Swapping side chains on a minibinder for a thermonuclease family protein

A tyrosine sits in a loop of the target, right beside an arginine, at a site that also takes in several strands. The target is a thermonuclease family protein from Brachybacterium, possibly just one domain of it, and the binder is a helical miniprotein of 93 residues.

Target sequence: MSTAEGYAIAYVIDGDTIDVTTPSGETQRVRLLGINTPPEVSHNDEPAQCGGEEATEQLRALLPEGTSVHLQSDTAADDEDRYGRLLRYVELETGADVGHELISAGYAHAWVPASVPDPDRLDAYQDATDEAEAANAGSWATCPSLGESR

Starting binder: QLNKIYYLEYEIARKFYKFLAKKNPDDEKIQNKVNELDNIEEEKYSGAYKFYDYALDQYAELSEEDREEFLKELDEEALEYFKEFLRPFYKGR

Predicted starting complex, target first:
């Protein structure tokens, strides 16, 4: 029996990180599994990278506050990262994979931390990344890169 | 509530950069970030998540002594919030 419980979007933090309201009404932070987006912000003299604000804007367009989503774990990945964020795929009620949508639109790329086993969707995400780059989709048309892959 | 969460993340980030400034008093880049955080308006505290993420990453790179020293800079509420996100870094807590 599938238990992909419904959550509601509380706030999109950036292009790969969101806060959701759980079914019990608590707030939980989610890091989108298998993708990365350019940093939107500078720190330690590392500037915001090309495409970061656009990735955030695109994710907010997909996930307006209050949108119902399903969070899917992946047994090939940890349940939480070292910061306590849930590592999840995020799916719309339509079944659309939000991370895949961002990649296909050219605002994210397939990614995992070094020395971490590949989550199940990574190969499909890499294929989508390659296709978006070849098509100059989204930020690939205006940015030299969207960040380093694995 | 979300406003409390964003305020706590902002406050922790601000305190972390001030801690780094104490440890690196000649680093103008760190001092510039301290000034930037000191001037963030309340309505923009959600934008401080970038500095909070940096604090989480850099806290993991600190020595155990420096980590304990930094935690003393946080008030009780900020400390409880920060600990919930850093469970793997606390031994026996």
């Amino acid at each position: 029996m599938s238990t992909a419980e419904g959550y509601a979007i509380a706030y999109v933090i950036d292009g790969d990180t969101i806060d959701v309201t759980t079914p019990s009404g608590e707030t939980q932070r989610v890091r989108l599994l298998g993708i990365n987006t350019p940093p939107e912000v500078s720190h330690n003299d590392e500037p915001a990278q090309c495409g970061g604000e656009e990735a955030t804007e695109q994710l907010r367009a997909l996930l307006p506050e209050g949108t119902s989503v399903h969070l899917q774990s992946d047994t090939a990945a940890d349940d939480e990262d070292r910061y306590g964020r849930l590592l999840r795929y995020v799916e719309l009620e339509t079944g659309a994979d939000v991370g895949h949508e961002l990649i296909s639109a050219g605002y994210a790329h397939a990614w995992v931390p070094a020395s971490v086993p590949d989550p199940d969707r990574l190969d499909a995400y890499q294929d989508a990344t390659d296709e978006a780059e070849a098509a100059n989709a989204g930020s690939w048309a205006t940015c030299p890169s969207l960040g380093e892959s694995r | 509530q979300l406003n409390k969460i964003y305020y706590l993340e902002y406050e922790i980030a601000r305190k972390f950069y001030k801690f780094l400034a104490k440890k690196n008093p000649d680093d103008e880049k760190i001092q510039n970030k301290v000034n930037e955080l000191d001037n963030i308006e309340e309505e923009k505290y959600s934008g401080a998540y970038k500095f909070y993420d940096y604090a989480l990453d850099q806290y993991a790179e600190l020595s155990e002594e420096d980590r304990e020293e930094f935690l003393k800079e946080l008030d009780e509420e900020a400390l409880e919030y920060f600990k919930e996100f850093l469970r793997p870094f606390y031994k026996g807590r």

All structures and binding outcomes here are computed estimates, and none has been measured. Each trial makes its swaps on the best design so far, called the current lead, and is compared with it.

Trial 1 swaps Phe51 to Ser in the binder's third helix. The starting design has no reliable modelled position on the target, so Phe51 has no contacts to describe. How should this variant rank against the start?

Prediction: Far above it, and Ser51 is carried forward. The binder now settles into a defined position, with Ser51 only grazing the target's His43. So light a contact hardly explains the gain; perhaps the bulky ring was obstructing the fit.

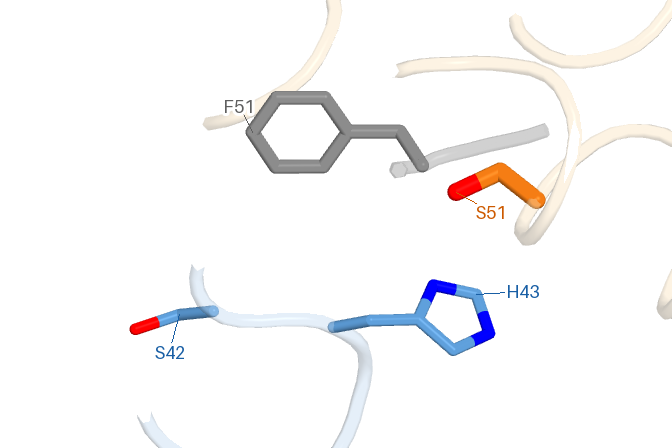
Phe51 to Ser near the target's Ser42 and His43, with the old side chain gray, the new one orange and target residues blue. In every panel, a dashed line is a polar contact in that particular model; the discussion ignores those that don't recur across predictions.

Trial 2 swaps Tyr49 to Arg and Asp57 to Gly, both in the third helix. Tyr49 rests against the target's Ile13, Asp14 and Thr17, hydrogen bonding to the latter two. Asp57 forms a salt bridge with the target's Arg82 and both touches and hydrogen bonds to Tyr83. Does binding go down?

Prediction: Yes, steeply, and both swaps are dropped. The model cannot place the variant reliably. Arginine probably makes a poor substitute for the flat ring, while glycine has no side chain to offer and can loosen a helix. Either could be responsible.

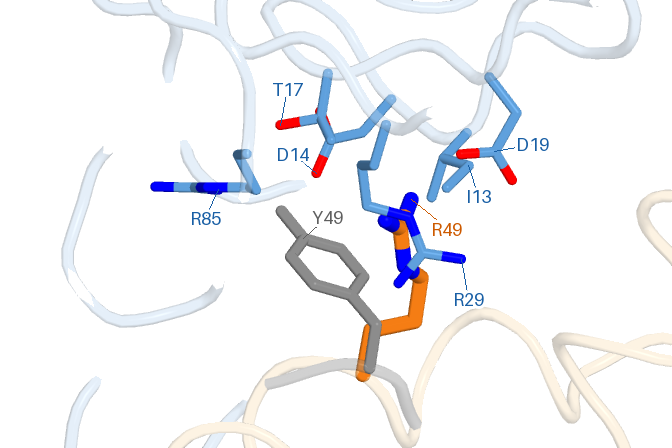
Tyr49 to Arg, laid onto the earlier design's pose, with the target's Ile13, Asp14 and Thr17.

Trial 3 swaps Leu56 to Glu in the third helix, where the leucine just brushes the target's Tyr83. Would this disrupt binding?

Prediction: Yes, severely, so Leu56 stays. Glu56 brushes Tyr83 too, and the contacts do not explain the loss. A charge may be costly in a partly sheltered spot, or the leucine may support the binder's own fold.

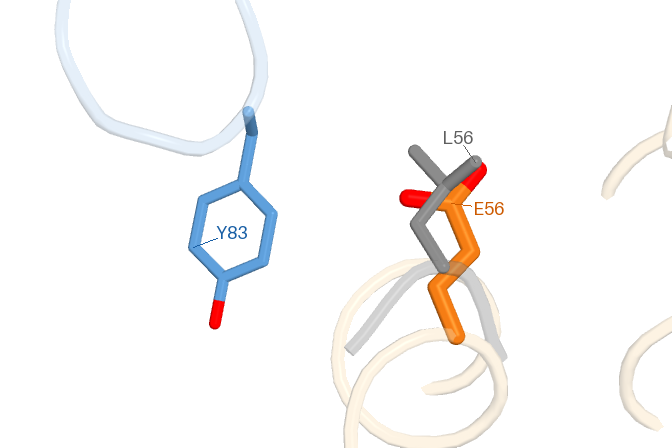
Leu56 to Glu beside the target's Tyr83.

Trial 4 swaps Leu2 to Trp in the first helix. Leu2 lies against the target's Ala10 and Thr27. Where should the variant rank against the current lead?

Prediction: Far below it, and Leu2 is kept. No dependable binding position remains. The likely reason is size: a leucine fits against these small strand residues, whereas tryptophan's rigid double ring may hold the helix away.

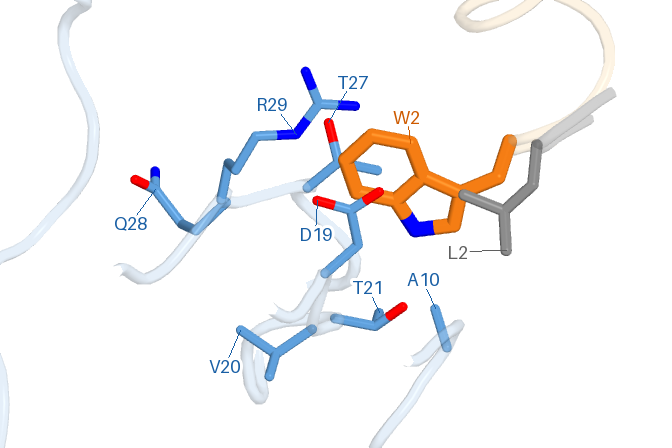
Leu2 to Trp, with target residues including Ala10, Asp19 and Thr27.

Trial 5 swaps Tyr49 to Leu and Asp57 to Glu. Tyr49 still contacts the target's Ile13, Asp14 and Thr17, and Asp57 its Arg82 and Tyr83. Is binding weaker afterwards?

Prediction: Yes, much weaker, and neither swap is kept. Again the binder cannot be placed with confidence. Glutamate preserves the negative charge, while leucine has neither the ring nor the hydroxyl that hydrogen bonds to Asp14 and Thr17. Suspicion therefore falls on losing Tyr49, though the pair does not isolate it.

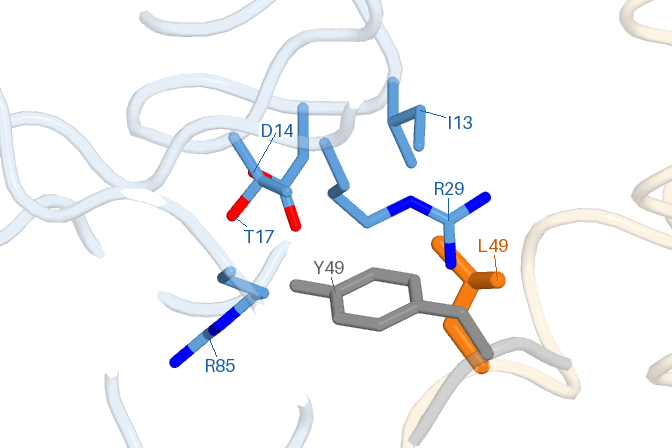
Tyr49 to Leu, laid onto the earlier design's pose, with the target's Ile13, Asp14 and Thr17.

Trial 6 swaps Tyr17 to Phe in the first helix and Ser46 to Gly in the third. The binder's Tyr17 hydrogen bonds to the target's Asn44, and Ser46 sits against the target's Tyr11. Would the pair disturb binding?

Prediction: Yes, greatly, and the current lead stands. The variant finds no convincing position. Phenylalanine lacks the hydroxyl for the Asn44 bond, and glycine removes a small contact while making the backbone more flexible. Their shares of the loss cannot be separated.

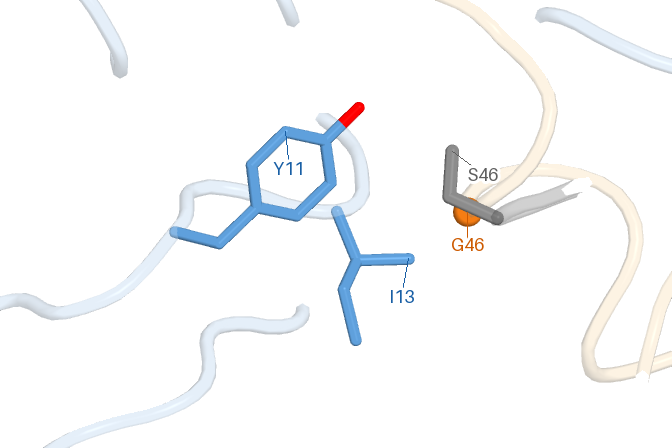
Ser46 to Gly near the target's Tyr11 and Ile13.

Trial 7 swaps Arg87 to Ser in a binder loop, where the arginine forms a salt bridge with the target's Glu80. How should the variant rank?

Prediction: Above the current lead, so Ser87 joins Ser51. The serine makes no lasting contact with the target, which leaves the gain unexplained by contacts. An exposed salt bridge often contributes little, and this one may have held the binder in a less favorable position.

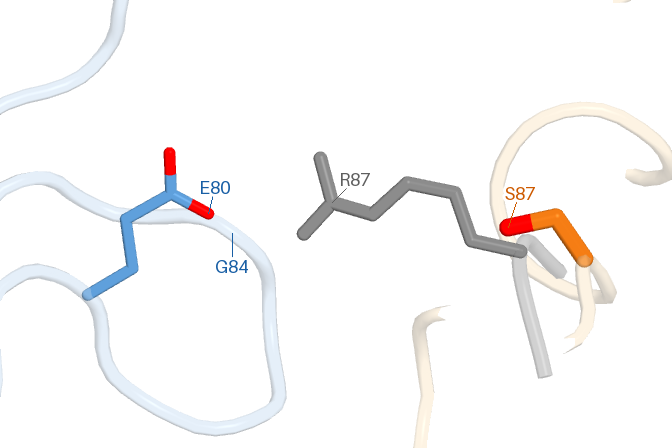
Arg87 to Ser near the target's Glu80 and Gly84.

Trial 8 swaps Phe85 to Pro in the binder's fifth helix. Phe85 makes only glancing contact with the target's Tyr83. Does binding fall?

Prediction: Yes, a long way, and Phe85 remains. The modelled complex loses its defined arrangement. Since the old contact is so light, the cause may lie within the binder, where proline can break the helix and the missing ring can leave a cavity.

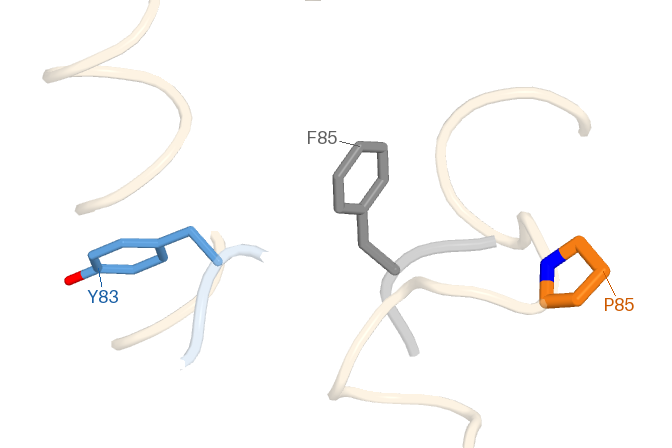
Phe85 to Pro, laid onto the earlier design's pose, beside the target's Tyr83.

Trial 9 swaps Tyr6 to Pro in the first helix and Tyr90 to Leu in a loop. Tyr6 leans on the target's Tyr11 and hydrogen bonds to its Asp19, while Tyr90 has no persistent contact. Would binding be disrupted?

Prediction: Yes, badly, and both swaps are discarded. No trustworthy placement emerges. Pro6 is the likelier cause, since it removes a ring and a hydrogen bond from the interface and may kink the helix, but it is not tested alone.

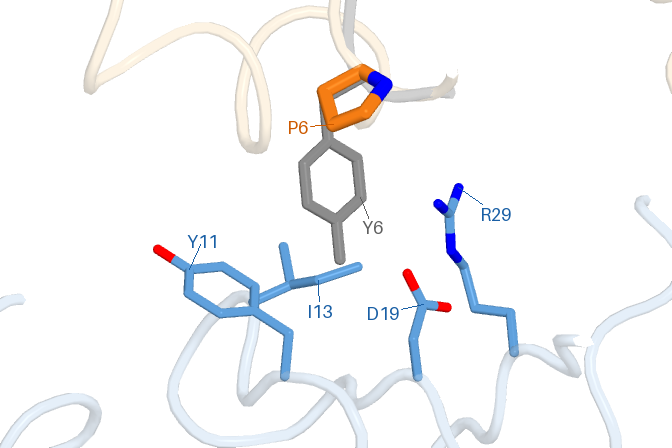
Tyr6 to Pro, laid onto the earlier design's pose, with the target's Tyr11, Ile13 and Asp19.

Trial 10 swaps Gly47 to Leu and Asp53 to Tyr, both in the third helix. Gly47 has no regular contact with the target, and Asp53 lies against its Tyr83. Where does this pair rank against the current lead?

Prediction: Above it, and both swaps are carried forward. Leu47 reaches the target's Ile13 and Glu40. Tyr53 rests against Tyr83 and Arg85 and hydrogen bonds to Arg29. Leucine plausibly fills empty space and steadies the helix, while an aromatic ring suits the flat faces of tyrosine and arginine. The credit belongs to the pair.

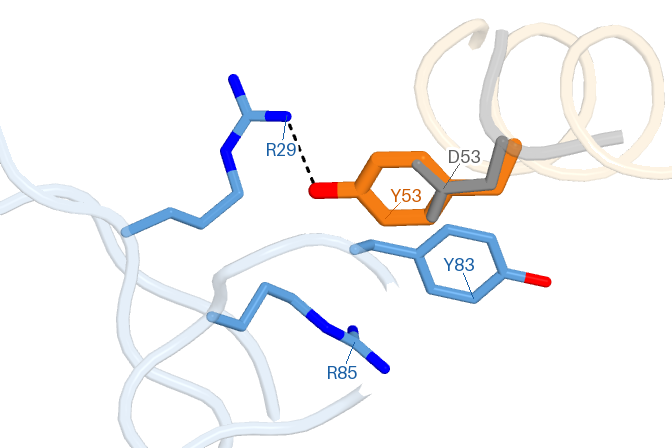
Asp53 to Tyr among the target's Arg29, Tyr83 and Arg85.

Trial 11 swaps Ile5 to Arg in the first helix, where the isoleucine touches the target's Thr27. Does binding decline?

Prediction: No, it stays about level, and the current lead is unchanged. Arg5 comes close to the like charge of the target's Arg29, while the binder's Lys33 gains a hydrogen bond to the backbone of the target's Ser42. These effects may offset each other, or the position may simply be forgiving.

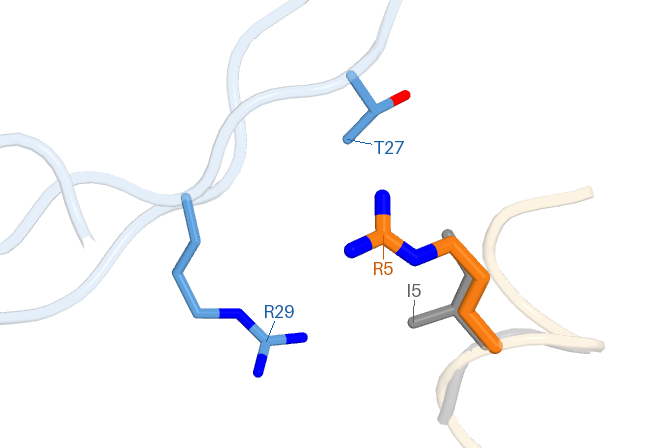
Ile5 to Arg near the target's Thr27 and Arg29.

Trial 12 swaps Glu36 to Met in the second helix. Glu36 hydrogen bonds to the target's Ser42. Would this upset binding?

Prediction: No, binding looks undisturbed, but with no clear gain Glu36 stays. Met36 only skims Ser42. The lost hydrogen bond is probably worth little, as is common where water can satisfy both partners.

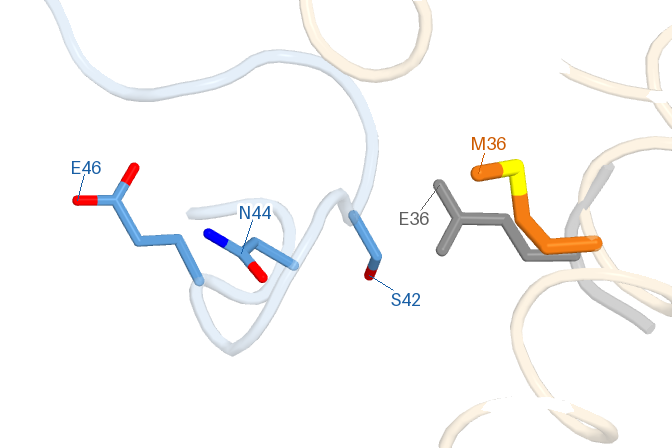
Glu36 to Met near the target's Ser42, Asn44 and Glu46.

Trial 13 swaps Ser46 to Pro in the third helix. In the current lead, Ser46 lightly touches the target's Tyr11 and Ile13. How should the variant rank?

Prediction: Roughly level, and the swap is not adopted. Pro46 sits against Tyr11. Proline is often tolerated near the start of a helix, which may apply here. The serine hydroxyl appears dispensable, so any harm from glycine in trial 6 would more likely reflect flexibility or lost packing.

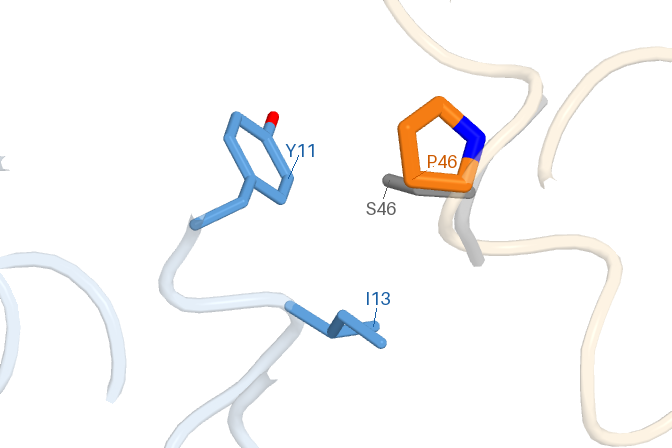
Ser46 to Pro beside the target's Tyr11 and Ile13.

Trial 14 combines Ile5 to Arg with Ser46 to Pro, replacing the residues that touch the target's Thr27 and graze its Tyr11 and Ile13. Does binding go down with both?

Prediction: No, it holds about level, and the current lead stays. Arg5 again approaches Arg29, and Pro46 meets Tyr11. The binder's Lys33 bonds to the Ser42 backbone once more, and its Leu2 gains contact with the target's Asp19. These small adjustments apparently bring no net benefit.

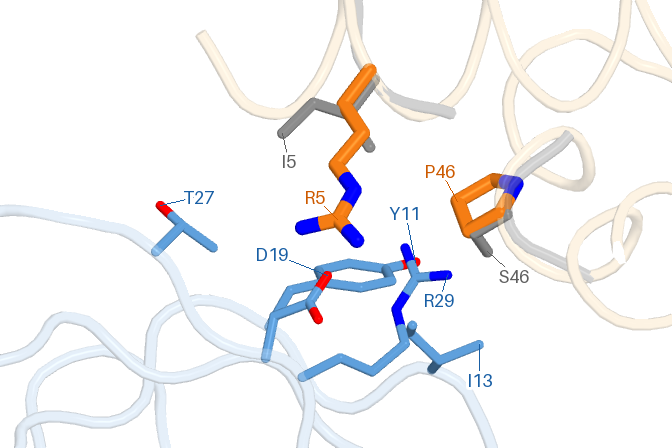
Ile5 to Arg and Ser46 to Pro, with target residues including Tyr11, Thr27 and Arg29.

Trial 15 swaps Glu36 to Leu and Asp57 to Glu. Glu36 hydrogen bonds to the target's Ser42, and Asp57 pairs with its Arg82 while touching and hydrogen bonding to Tyr83. Would these swaps disrupt binding?

Prediction: No, it looks much the same, and neither is kept. Leu36 just grazes Ser42. Glu57 keeps the packing and hydrogen bond with Tyr83 but loses the salt bridge, which thus seems dispensable here. This strengthens the case against Leu49 in trial 5, although the current lead has changed since then.

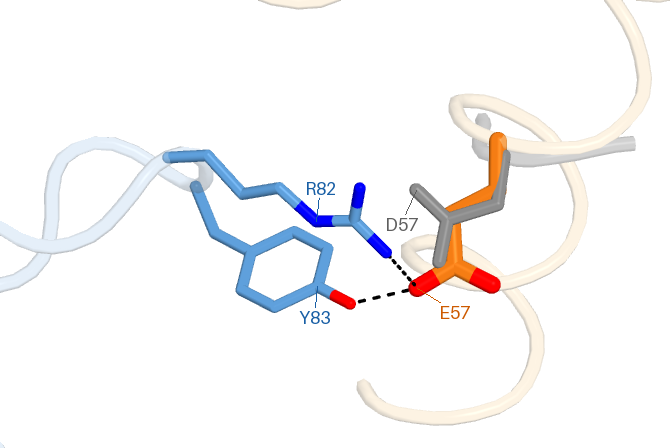
Asp57 to Glu beside the target's Arg82 and Tyr83.

The best design overall comes from trial 10 and carries Gly47 to Leu, Phe51 to Ser, Asp53 to Tyr and Arg87 to Ser. It has a confidently modelled interface and is predicted to bind far better than the start.

Final binder: QLNKIYYLEYEIARKFYKFLAKKNPDDEKIQNKVNELDNIEEEKYSLAYKSYYYALDQYAELSEEDREEFLKELDEEALEYFKEFLSPFYKGR

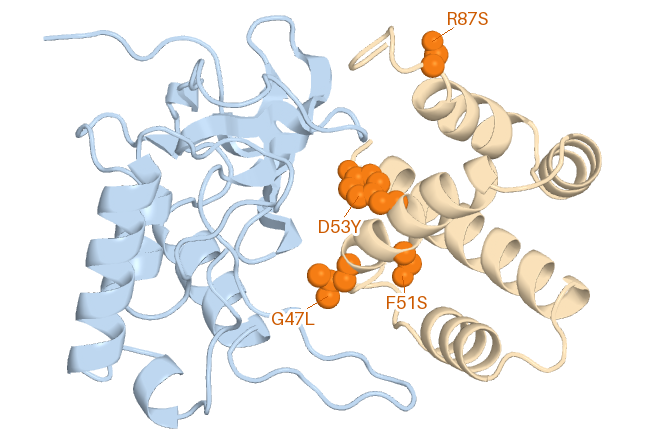
The final complex, with the target pale blue, the binder pale orange and side chains that differ from the start as orange spheres.

The predictions favor a binder whose first and third helices carry the interface. On the third, they favor Tyr49 for its ring and its hydrogen bonds to the target's Asp14 and Thr17, along with Leu47 against Ile13 and Glu40, paired with Tyr53 among Arg29, Tyr83 and Arg85. Position 57 appears to accept either acidic residue beside Tyr83. On the first helix, they favor a leucine-sized side chain at position 2 against the target's Ala10 and Thr27, and probably tyrosine at position 6 bonding to Asp19. The binder's Glu9 forms a salt bridge with Arg29, though no trial tests its worth.

Serine is preferred to phenylalanine at binder position 51 and to arginine at 87, while positions 5 and 36 tolerate the swaps tried and 46 accepts proline. The predictions argue against tryptophan at 2, glutamate at 56 and proline at 85. From paired swaps only, they also caution against replacing Tyr49, putting proline at 6, or combining Phe17 with Gly46.